The target is the RNA polymerase II elongation factor Ell from Strongyloidea, possibly just one domain of it.

Target sequence: MNVDVGADNSRSALYSTLVKFKSDAKIVDEKACRITWVGIGEQASETATRTFDKEAIKEVIESSGDDELIREFNSGKITLCRYPKNKPSAGNHKPRIIKITLGNQCLRDRLLEHMRAGRLSLTRDFVHSYARTDYTREELEYDRSLRKKAEKMNQEEGKLAYVVRDLCIHKLKNPRDLPSKDRGSSPSLTLRDPQTRPAPTDFAATSPAATR

Starting minibinder: EFEREFNFIRDYAEDLDPEDYQEMQRKIQRFQAQFEAGDLDDEEAEDLFYDLMDWIMGYDRLEEYEEDEEDQ

Backbone model:
Amino acid sequence: MNVDVGADNSRSALYSTLVKFKSDAKIVDEKACRITWVGIGEQASETATRTFDKEAIKEVIESSGDDELIREFNSGKITLCRYPKNKPSAGNHKPRIIKITLGNQCLRDRLLEHMRAGRLSLTRDFVHSYARTDYTREELEYDRSLRKKAEKMNQEEGKLAYVVRDLCIHKLKNPRDLPSKDRGSSPSLTLRDPQTRPAPTDFAATSPAATR
Amino acid sequence: EFEREFNFIRDYAEDLDPEDYQEMQRKIQRFQAQFEAGDLDDEEAEDLFYDLMDWIMGYDRLEEYEEDEEDQ
């Protein structure tokens, strides 16, 4: 604890910040063990959906050839839930997301990497799915800012060279020239101002700034 | 078979605002053309797929799904 001079207000603010940080860190740690899985079709009932989801993740885990993941699944330490828990009755035509929870971040990272690497080669039941880390709202805002930065970097090079993955900008092995329309001064995607997007930008602009 | 993959991407892109949707259509068409031409290896194809889906699912629609999860 910092016991700076002056105001009880300064010490109180430091304590409030520490409490907030600790609470936020717990949420981040919990989400670090989860995967968000999108696009997996639901069945006629909740029971049938739970059975299908378990069989779907079992198939994915077994195809990994990762003995530790297989043991964790077989011992019941890998769990799945659909969200929201109650299926919306309004005309929602897309399946609910699945959250997959693993015992630790290392297992989560290995499963997620397997799901990403095999996506185009998975069985037809999983070809139409998308998996990502379970981001907090703040991480989502940071991810968006990185994507804007990567798009600007691509425009400056005239190449599709940079993509964002796992809250990092990655350079592709074989950057391809952008089509001439996307090169130079042509308007790009979301590089215009944030008004073409819903309003998370007010807070996203402050999240990635480390010192300001 | 691979048509279903691009239909999946388009299904999620259709709910974007019209300006964003048109730009995503250009990205989707570019990716599809590169893939059908045999221009991409598997790793490149997966990187571009995830970049595109992360753009699409990174708009407020993902926040809408995740907001429901926080009621848990």
């Amino acid at each position: 604890m910092n016991v700076d001079v002056g105001a009880d207000n300064s010490r109180s603010a430091l304590y409030s910040t520490l409490v907030k940080f600790k609470s936020d860190a717990k949420i981040v740690d919990e989400k670090a063990c989860r995967i968000t899985w999108v696009g997996i079709g639901e069945q006629a009932s909740e029971t049938a959906t739970r059975t299908f989801d378990k069989e779907a993740i079992k198939e994915v885990i077994e195809s990994s050839g990762d003995d530790e993941l297989i043991r964790e699944f077989n011992s019941g330490k890998i769990t799945l839930c659909r969200y929201p828990k109650n299926k919306p009755s309004a005309g929602n035509h897309k399946p609910r997301i699945i959250k997959i929870t693993l015992g630790n971040q290392c297992l989560r990272d290995r499963l997620l990497e397997h799901m990403r690497a095999g996506r185009l080669s998975l069985t037809r039941d999983f070809v139409h799915s998308y998996a990502r880390t379970d981001y907090t709202r703040e991480e989502l805002e940071y991810d968006r800012s990185l994507r804007k930065k990567a798009e600007k970097m691509n425009q400056e090079e005239g190449k599709l060279a940079y993509v964002v993955r796992d809250l990092c900008i990655h350079k592709l092995k074989n950057p391809r020239d952008l089509p001439s329309k996307d090169r130079g001064s042509s308007p790009s995607l979301t590089l215009r101002d944030p008004q073409t997007r819903p309003a998370p930008t007010d807070f996203a602009a402050t999240s990635p700034a480390a010192t300001r | 078979e691979f048509e279903r993959e691009f239909n999946f991407i388009r299904d999620y892109a259709e709910d974007l605002d019209p300006e964003d949707y048109q730009e995503m259509q250009r990205k989707i068409q570019r990716f599809q053309a590169q893939f059908e031409a045999g221009d991409l290896d598997d790793e490149e194809a997966e990187d571009l797929f995830y970049d595109l889906m992360d753009w699409i699912m990174g708009y407020d629609r993902l926040e809408e799904y995740e907001e429901d999860e926080e009621d848990q």

All structures and effects on binding here are computed, not measured, and reflect a prediction model's judgment of the interface.

What happens if the starting binder, our first reference, takes Tyr12 to Asn and Leu48 to Val? Predicted affinity falls sharply, so the reference stays. Tyr12 rests against target Val38 and Lys94, and Leu48 against target Leu160. The mutant cannot be placed reliably, perhaps because smaller side chains give up that nonpolar contact.

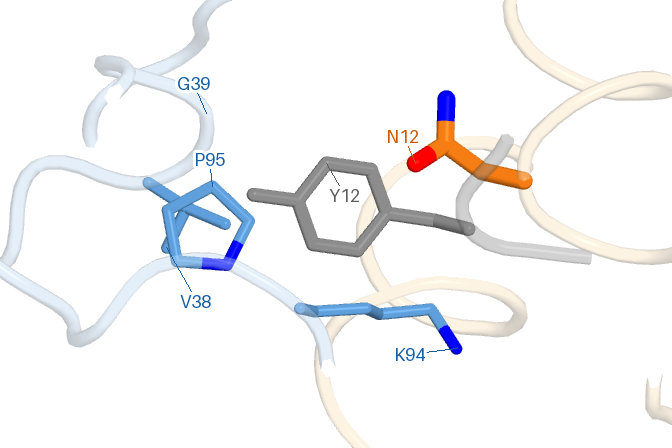
Binder Tyr12 to Asn near target Val38 and Lys94, with the old side chain gray, the new one orange and target residues blue. These views use one predicted model apiece and draw its polar contacts as dashes; the description keeps to bonds found in a majority of the models.

How about Glu43 to Asp with Asp51 to Thr in the binder's third helix? This mutant comes out far behind in the prediction, with no dependable pose. The original acids pair with target Lys173 and Arg147 respectively, so shortening one and neutralizing the other may cost those salt bridges.

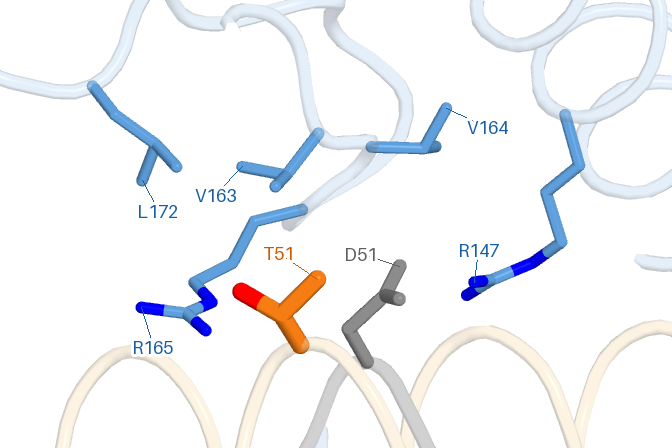
Binder Asp51 to Thr near target Arg147 and Val163.

And binder Arg30 to Asn with Glu69 to Asp? The pair is predicted to weaken binding and leaves the pose uncertain. Arg30, in the second helix, lies against target Pro179 and pairs with Asp182, while Glu69 has no steady partner. Asparagine lacks arginine's reach and charge, a possible cause.

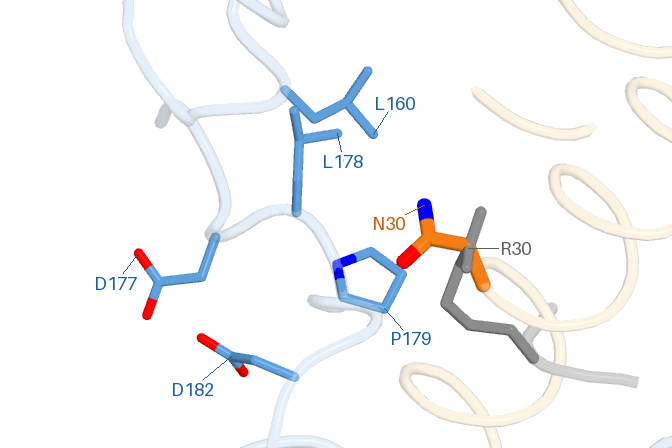
Binder Arg30 to Asn near target Pro179 and Asp182.

What do Asp11 to Tyr and Trp55 to Ser do? The modelled interface improves, making this the new reference. Binder position 11, in the first helix, keeps its backbone hydrogen bond to target Lys94 and adds packing, as suits a ring beside lysine's long chain. Ser55 only grazes target Arg147, where tryptophan packed. The binder also shifts, so neither mutation earns sole credit.

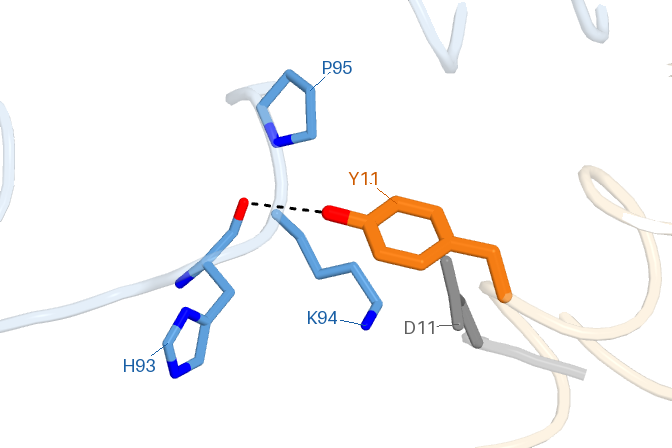
Binder Asp11 to Tyr near target Lys94.

Where do Glu5 to Phe and Tyr59 to Glu lead? Predicted affinity holds level, and neither is kept. Binder position 5 trades a salt bridge with target Arg119 for packing against it. Position 59 leaves target Leu140 and only brushes Arg144.

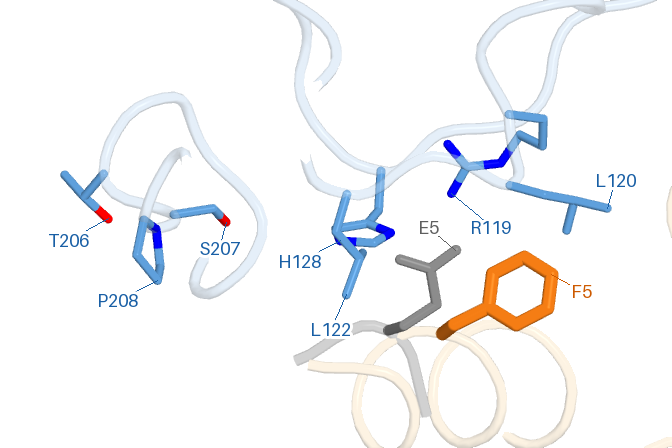
Binder Glu5 to Phe near target Arg119 and Leu120.

What about Phe2 to Tyr with Phe31 to Met? They are predicted to be harmless, but the reference stands. Neither binder position holds the target steadily before or after, although the pose moves.

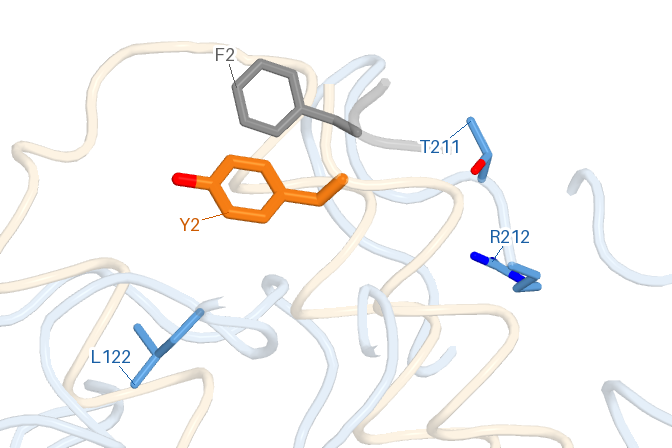
Binder Phe2 to Tyr near target Leu122, Thr211 and Arg212.

How does the binder take Asp39 to Leu with Asp47 to Glu? The prediction is essentially unchanged, as is the reference. Loop position 39 bonds to target Arg176 through backbone, which leucine can also supply. Glu47 preserves aspartate's salt bridge to target Arg165 and its contact with Leu172.

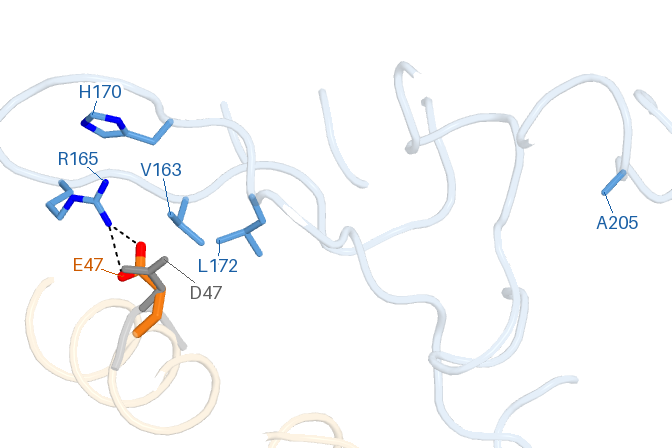
Binder Asp47 to Glu near target Arg165 and Leu172.

What follows from Glu1 to Phe and Phe35 to His? The modelled interface deteriorates, and both are dropped. Neither binder position has a steady partner in either design. The pose shifts and salt bridges rearrange, but the contacts offer no clear explanation.

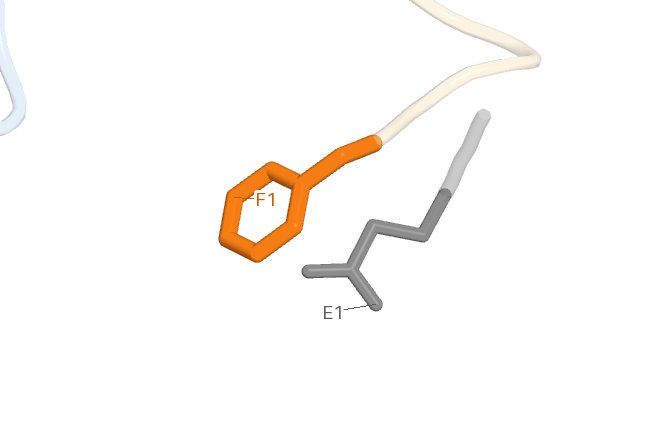
Binder Glu1 to Phe, with the old binder laid onto the new pose and no target residue close enough to draw.

Suppose Asp47 to Glu is combined with Tyr59 to Glu? The mutant comes out ahead in the prediction and becomes the reference. Binder Glu47 still holds target Arg165 and Leu172, while Glu59 exchanges packing on Leu140 for a salt bridge to Arg144. That bridge may help, but each mutation appeared earlier in a neutral pair, so context seems to matter.

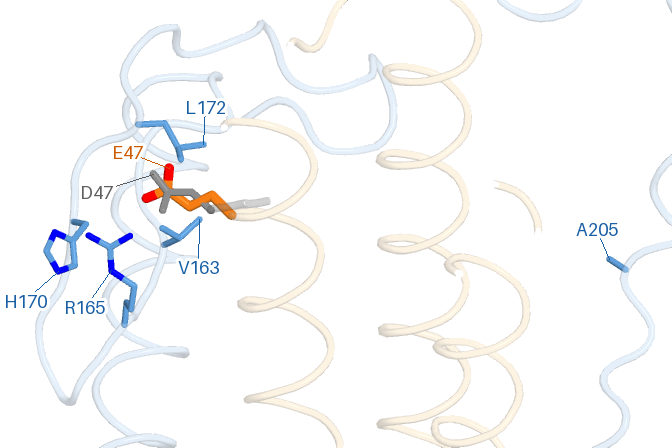
Binder Asp47 to Glu beside target Arg165 and Leu172.

What of Met53 to Tyr and Glu63 to Tyr, both in the binder's third helix? Predicted affinity drops steeply, and no reliable pose emerges. Met53 packs against target Tyr130, whereas Glu63 has no steady contact. A rigid ring may fit poorly where flexible methionine sat, though either mutation could be responsible.

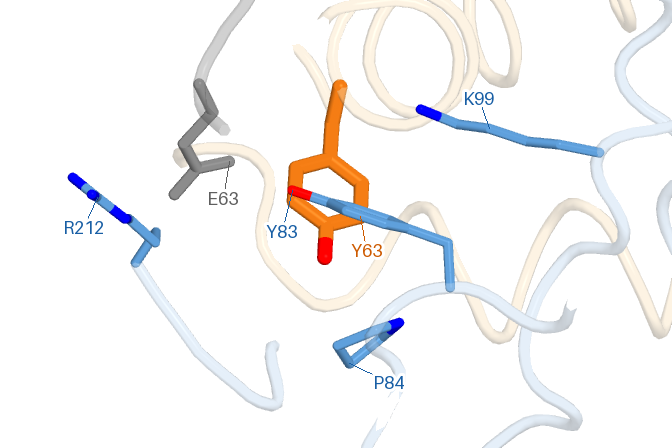
Binder Glu63 to Tyr near target Tyr83 and Lys99, with the mutant laid onto the earlier design's pose.

How do Glu44 to Lys and Glu59 to Gln fare? They are predicted to be very harmful, leaving the binder's placement unresolved. Its Glu44 pairs with target Arg176 and hydrogen bonds to Asn174, and its Glu59 pairs with Arg144. Reversing one charge and erasing the other probably suits these basic patches badly.

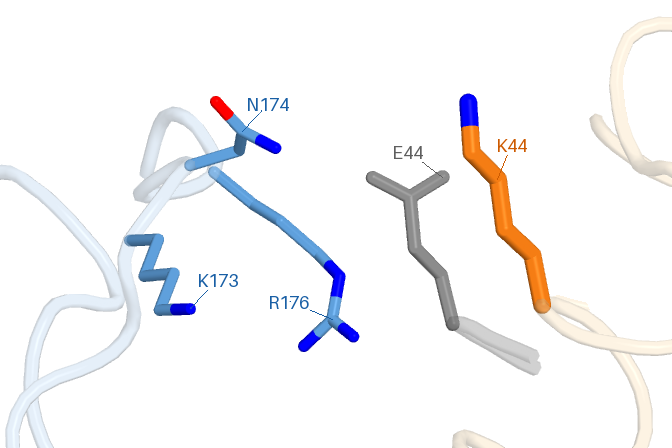
Binder Glu44 to Lys near target Lys173, Asn174 and Arg176.

And Phe2 to Tyr with Glu14 to Arg? The modelled interface is about as good as before, so the reference remains. Binder position 2 loosens its contact with target Leu120, and position 14 loses its salt bridge to Lys94, suggesting that both contacts are dispensable here.

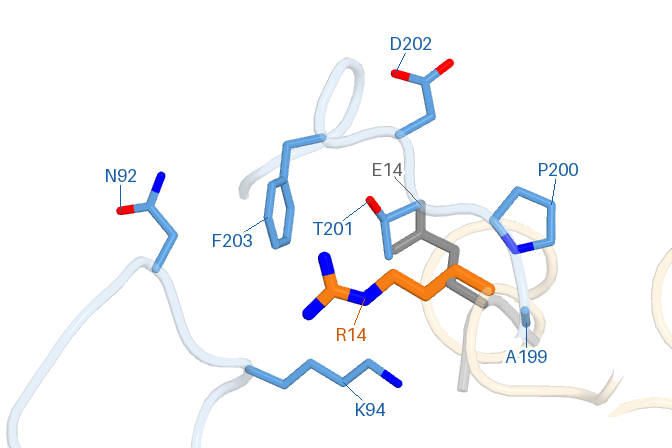
Binder Glu14 to Arg near target Lys94.

What comes of Glu46 to Asn and Gly58 to Thr? Predicted affinity rises, and both carry forward. Binder position 46 swaps a salt bridge with target Arg119 for hydrogen bonds to the backbone of Arg116 and Ala117. Where glycine hardly reached target Leu140, Thr58 packs against it and hydrogen bonds to Asp143, plausibly filling a gap with a side chain that is part greasy, part polar.

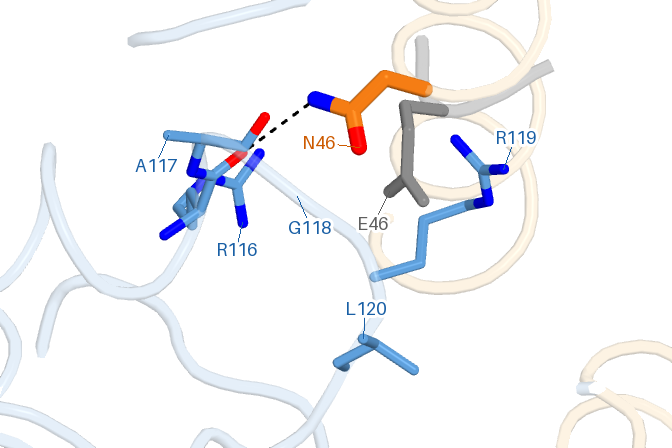
Binder Glu46 to Asn near target Arg116, Ala117 and Arg119.

What if the binder takes Arg4 to Phe and Glu66 to Asp? The pair is predicted to strengthen binding and joins the reference. Phe4 packs against target His128, which arginine only skimmed. As the pose shifts, position 66 leaves target Ile97, Lys99, Arg132 and the like-charged Asp134 to pair with Arg137. Ring packing, relief of repulsion or both could contribute.

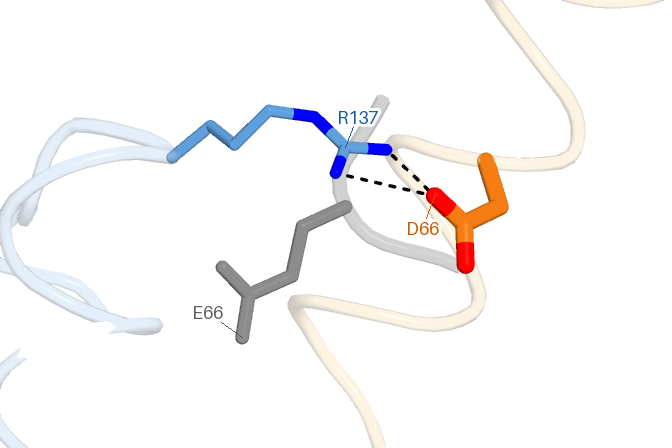
Binder Glu66 to Asp near target Arg137, with the old binder laid onto the new pose.

How about Asp51 to Tyr with Tyr65 to Leu? The modelled interface deteriorates badly. Binder Asp51 pairs with target Arg147 and hydrogen bonds to the Val164 backbone, whereas tyrosine merely packs against Leu160 and Val163. Binder Tyr65 hydrogen bonds to target Lys31 and the Tyr135 backbone while lying against Thr136, Arg137 and Leu140. Leucine gives all this up for Ile97.

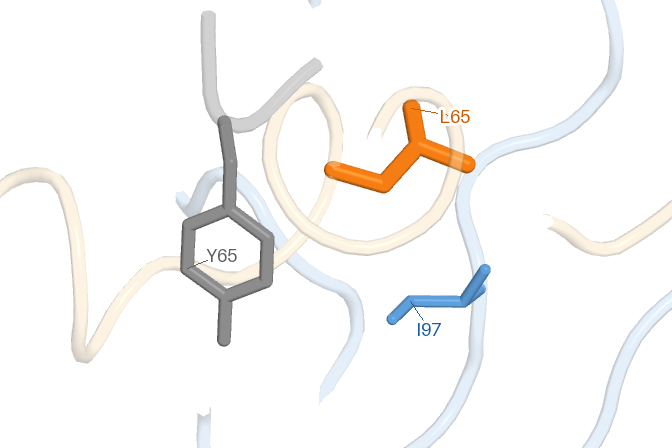
Binder Tyr65 to Leu near target Ile97, with the old binder laid onto the new pose.

And when Asp51 to Tyr accompanies Gln32 to Glu? This mutant also lands far behind in the prediction. Binder position 32 has no steady partner either way, while Tyr51 again loses target Arg147. Together with the earlier threonine mutant, this suggests that position 51 needs its negative charge.

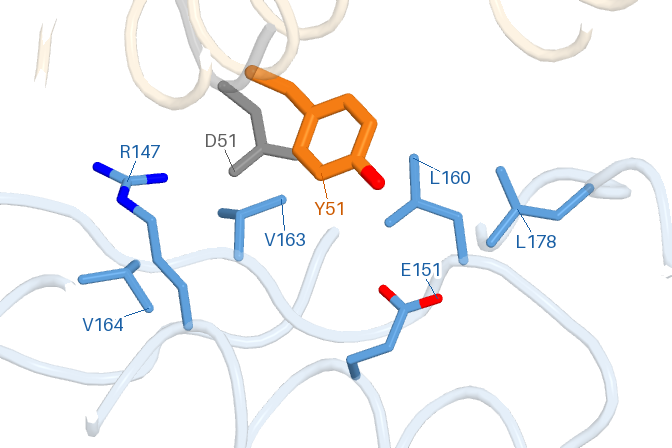
Binder Asp51 to Tyr near target Arg147, Leu160 and Val163.

What does Tyr65 to Leu do alongside Phe2 to Tyr? Predicted affinity falls a long way, and the reference is retained. Binder Tyr2 gains a hydrogen bond to target Arg119, but Leu65 scarcely reaches Ile97. Since Tyr2 was tolerated in earlier pairs, losing the ring and hydroxyl of Tyr65 is the likelier cause.

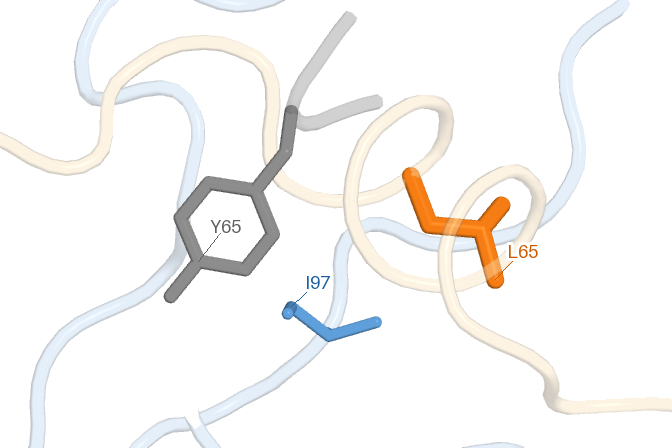
Binder Tyr65 to Leu beside target Ile97, with the old binder laid onto the new pose.

The best design, far ahead of the start in the prediction and with a confidently modelled interface, carries Phe4, Tyr11, Asn46, Glu47, Ser55, Thr58, Glu59 and Asp66.

Final sequence: EFEFEFNFIRYYAEDLDPEDYQEMQRKIQRFQAQFEAGDLDDEEANELFYDLMDSIMTEDRLEEYDEDEEDQ

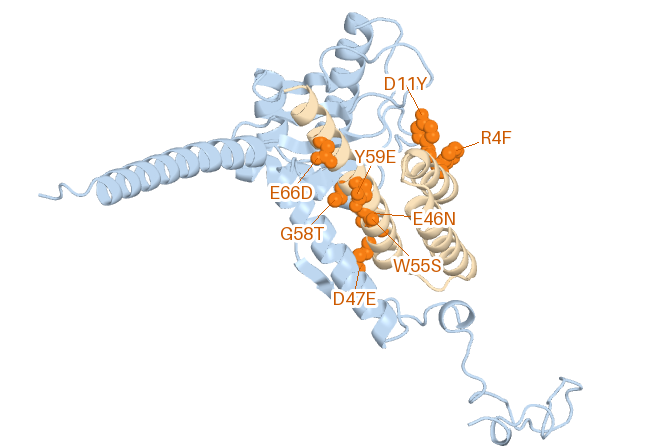
The final complex, with the target pale blue, the binder pale orange and side chains that differ from the start as orange spheres.

So what does this target want? The predictions favor acids along the binder's third helix, with positions 44, 47, 51, 59 and 66 facing target Arg176, Arg165, Arg147, Arg144 and Arg137 respectively. They favor binder rings at 4 against target His128, at 11 and 12 against Lys94, and at 65, where tyrosine both packs and hydrogen bonds. Binder Phe8, Tyr50 and Met53 gather around target Tyr130, while small polar side chains at 46 and 58 supply hydrogen bonds.

The predictions discourage replacing binder Asp51 or Tyr65 and, less certainly, removing the acids at 44 and 59, shrinking Tyr12, Arg30 or Leu48, or putting a ring at 53. Because every mutation came with a partner, these preferences remain inferences.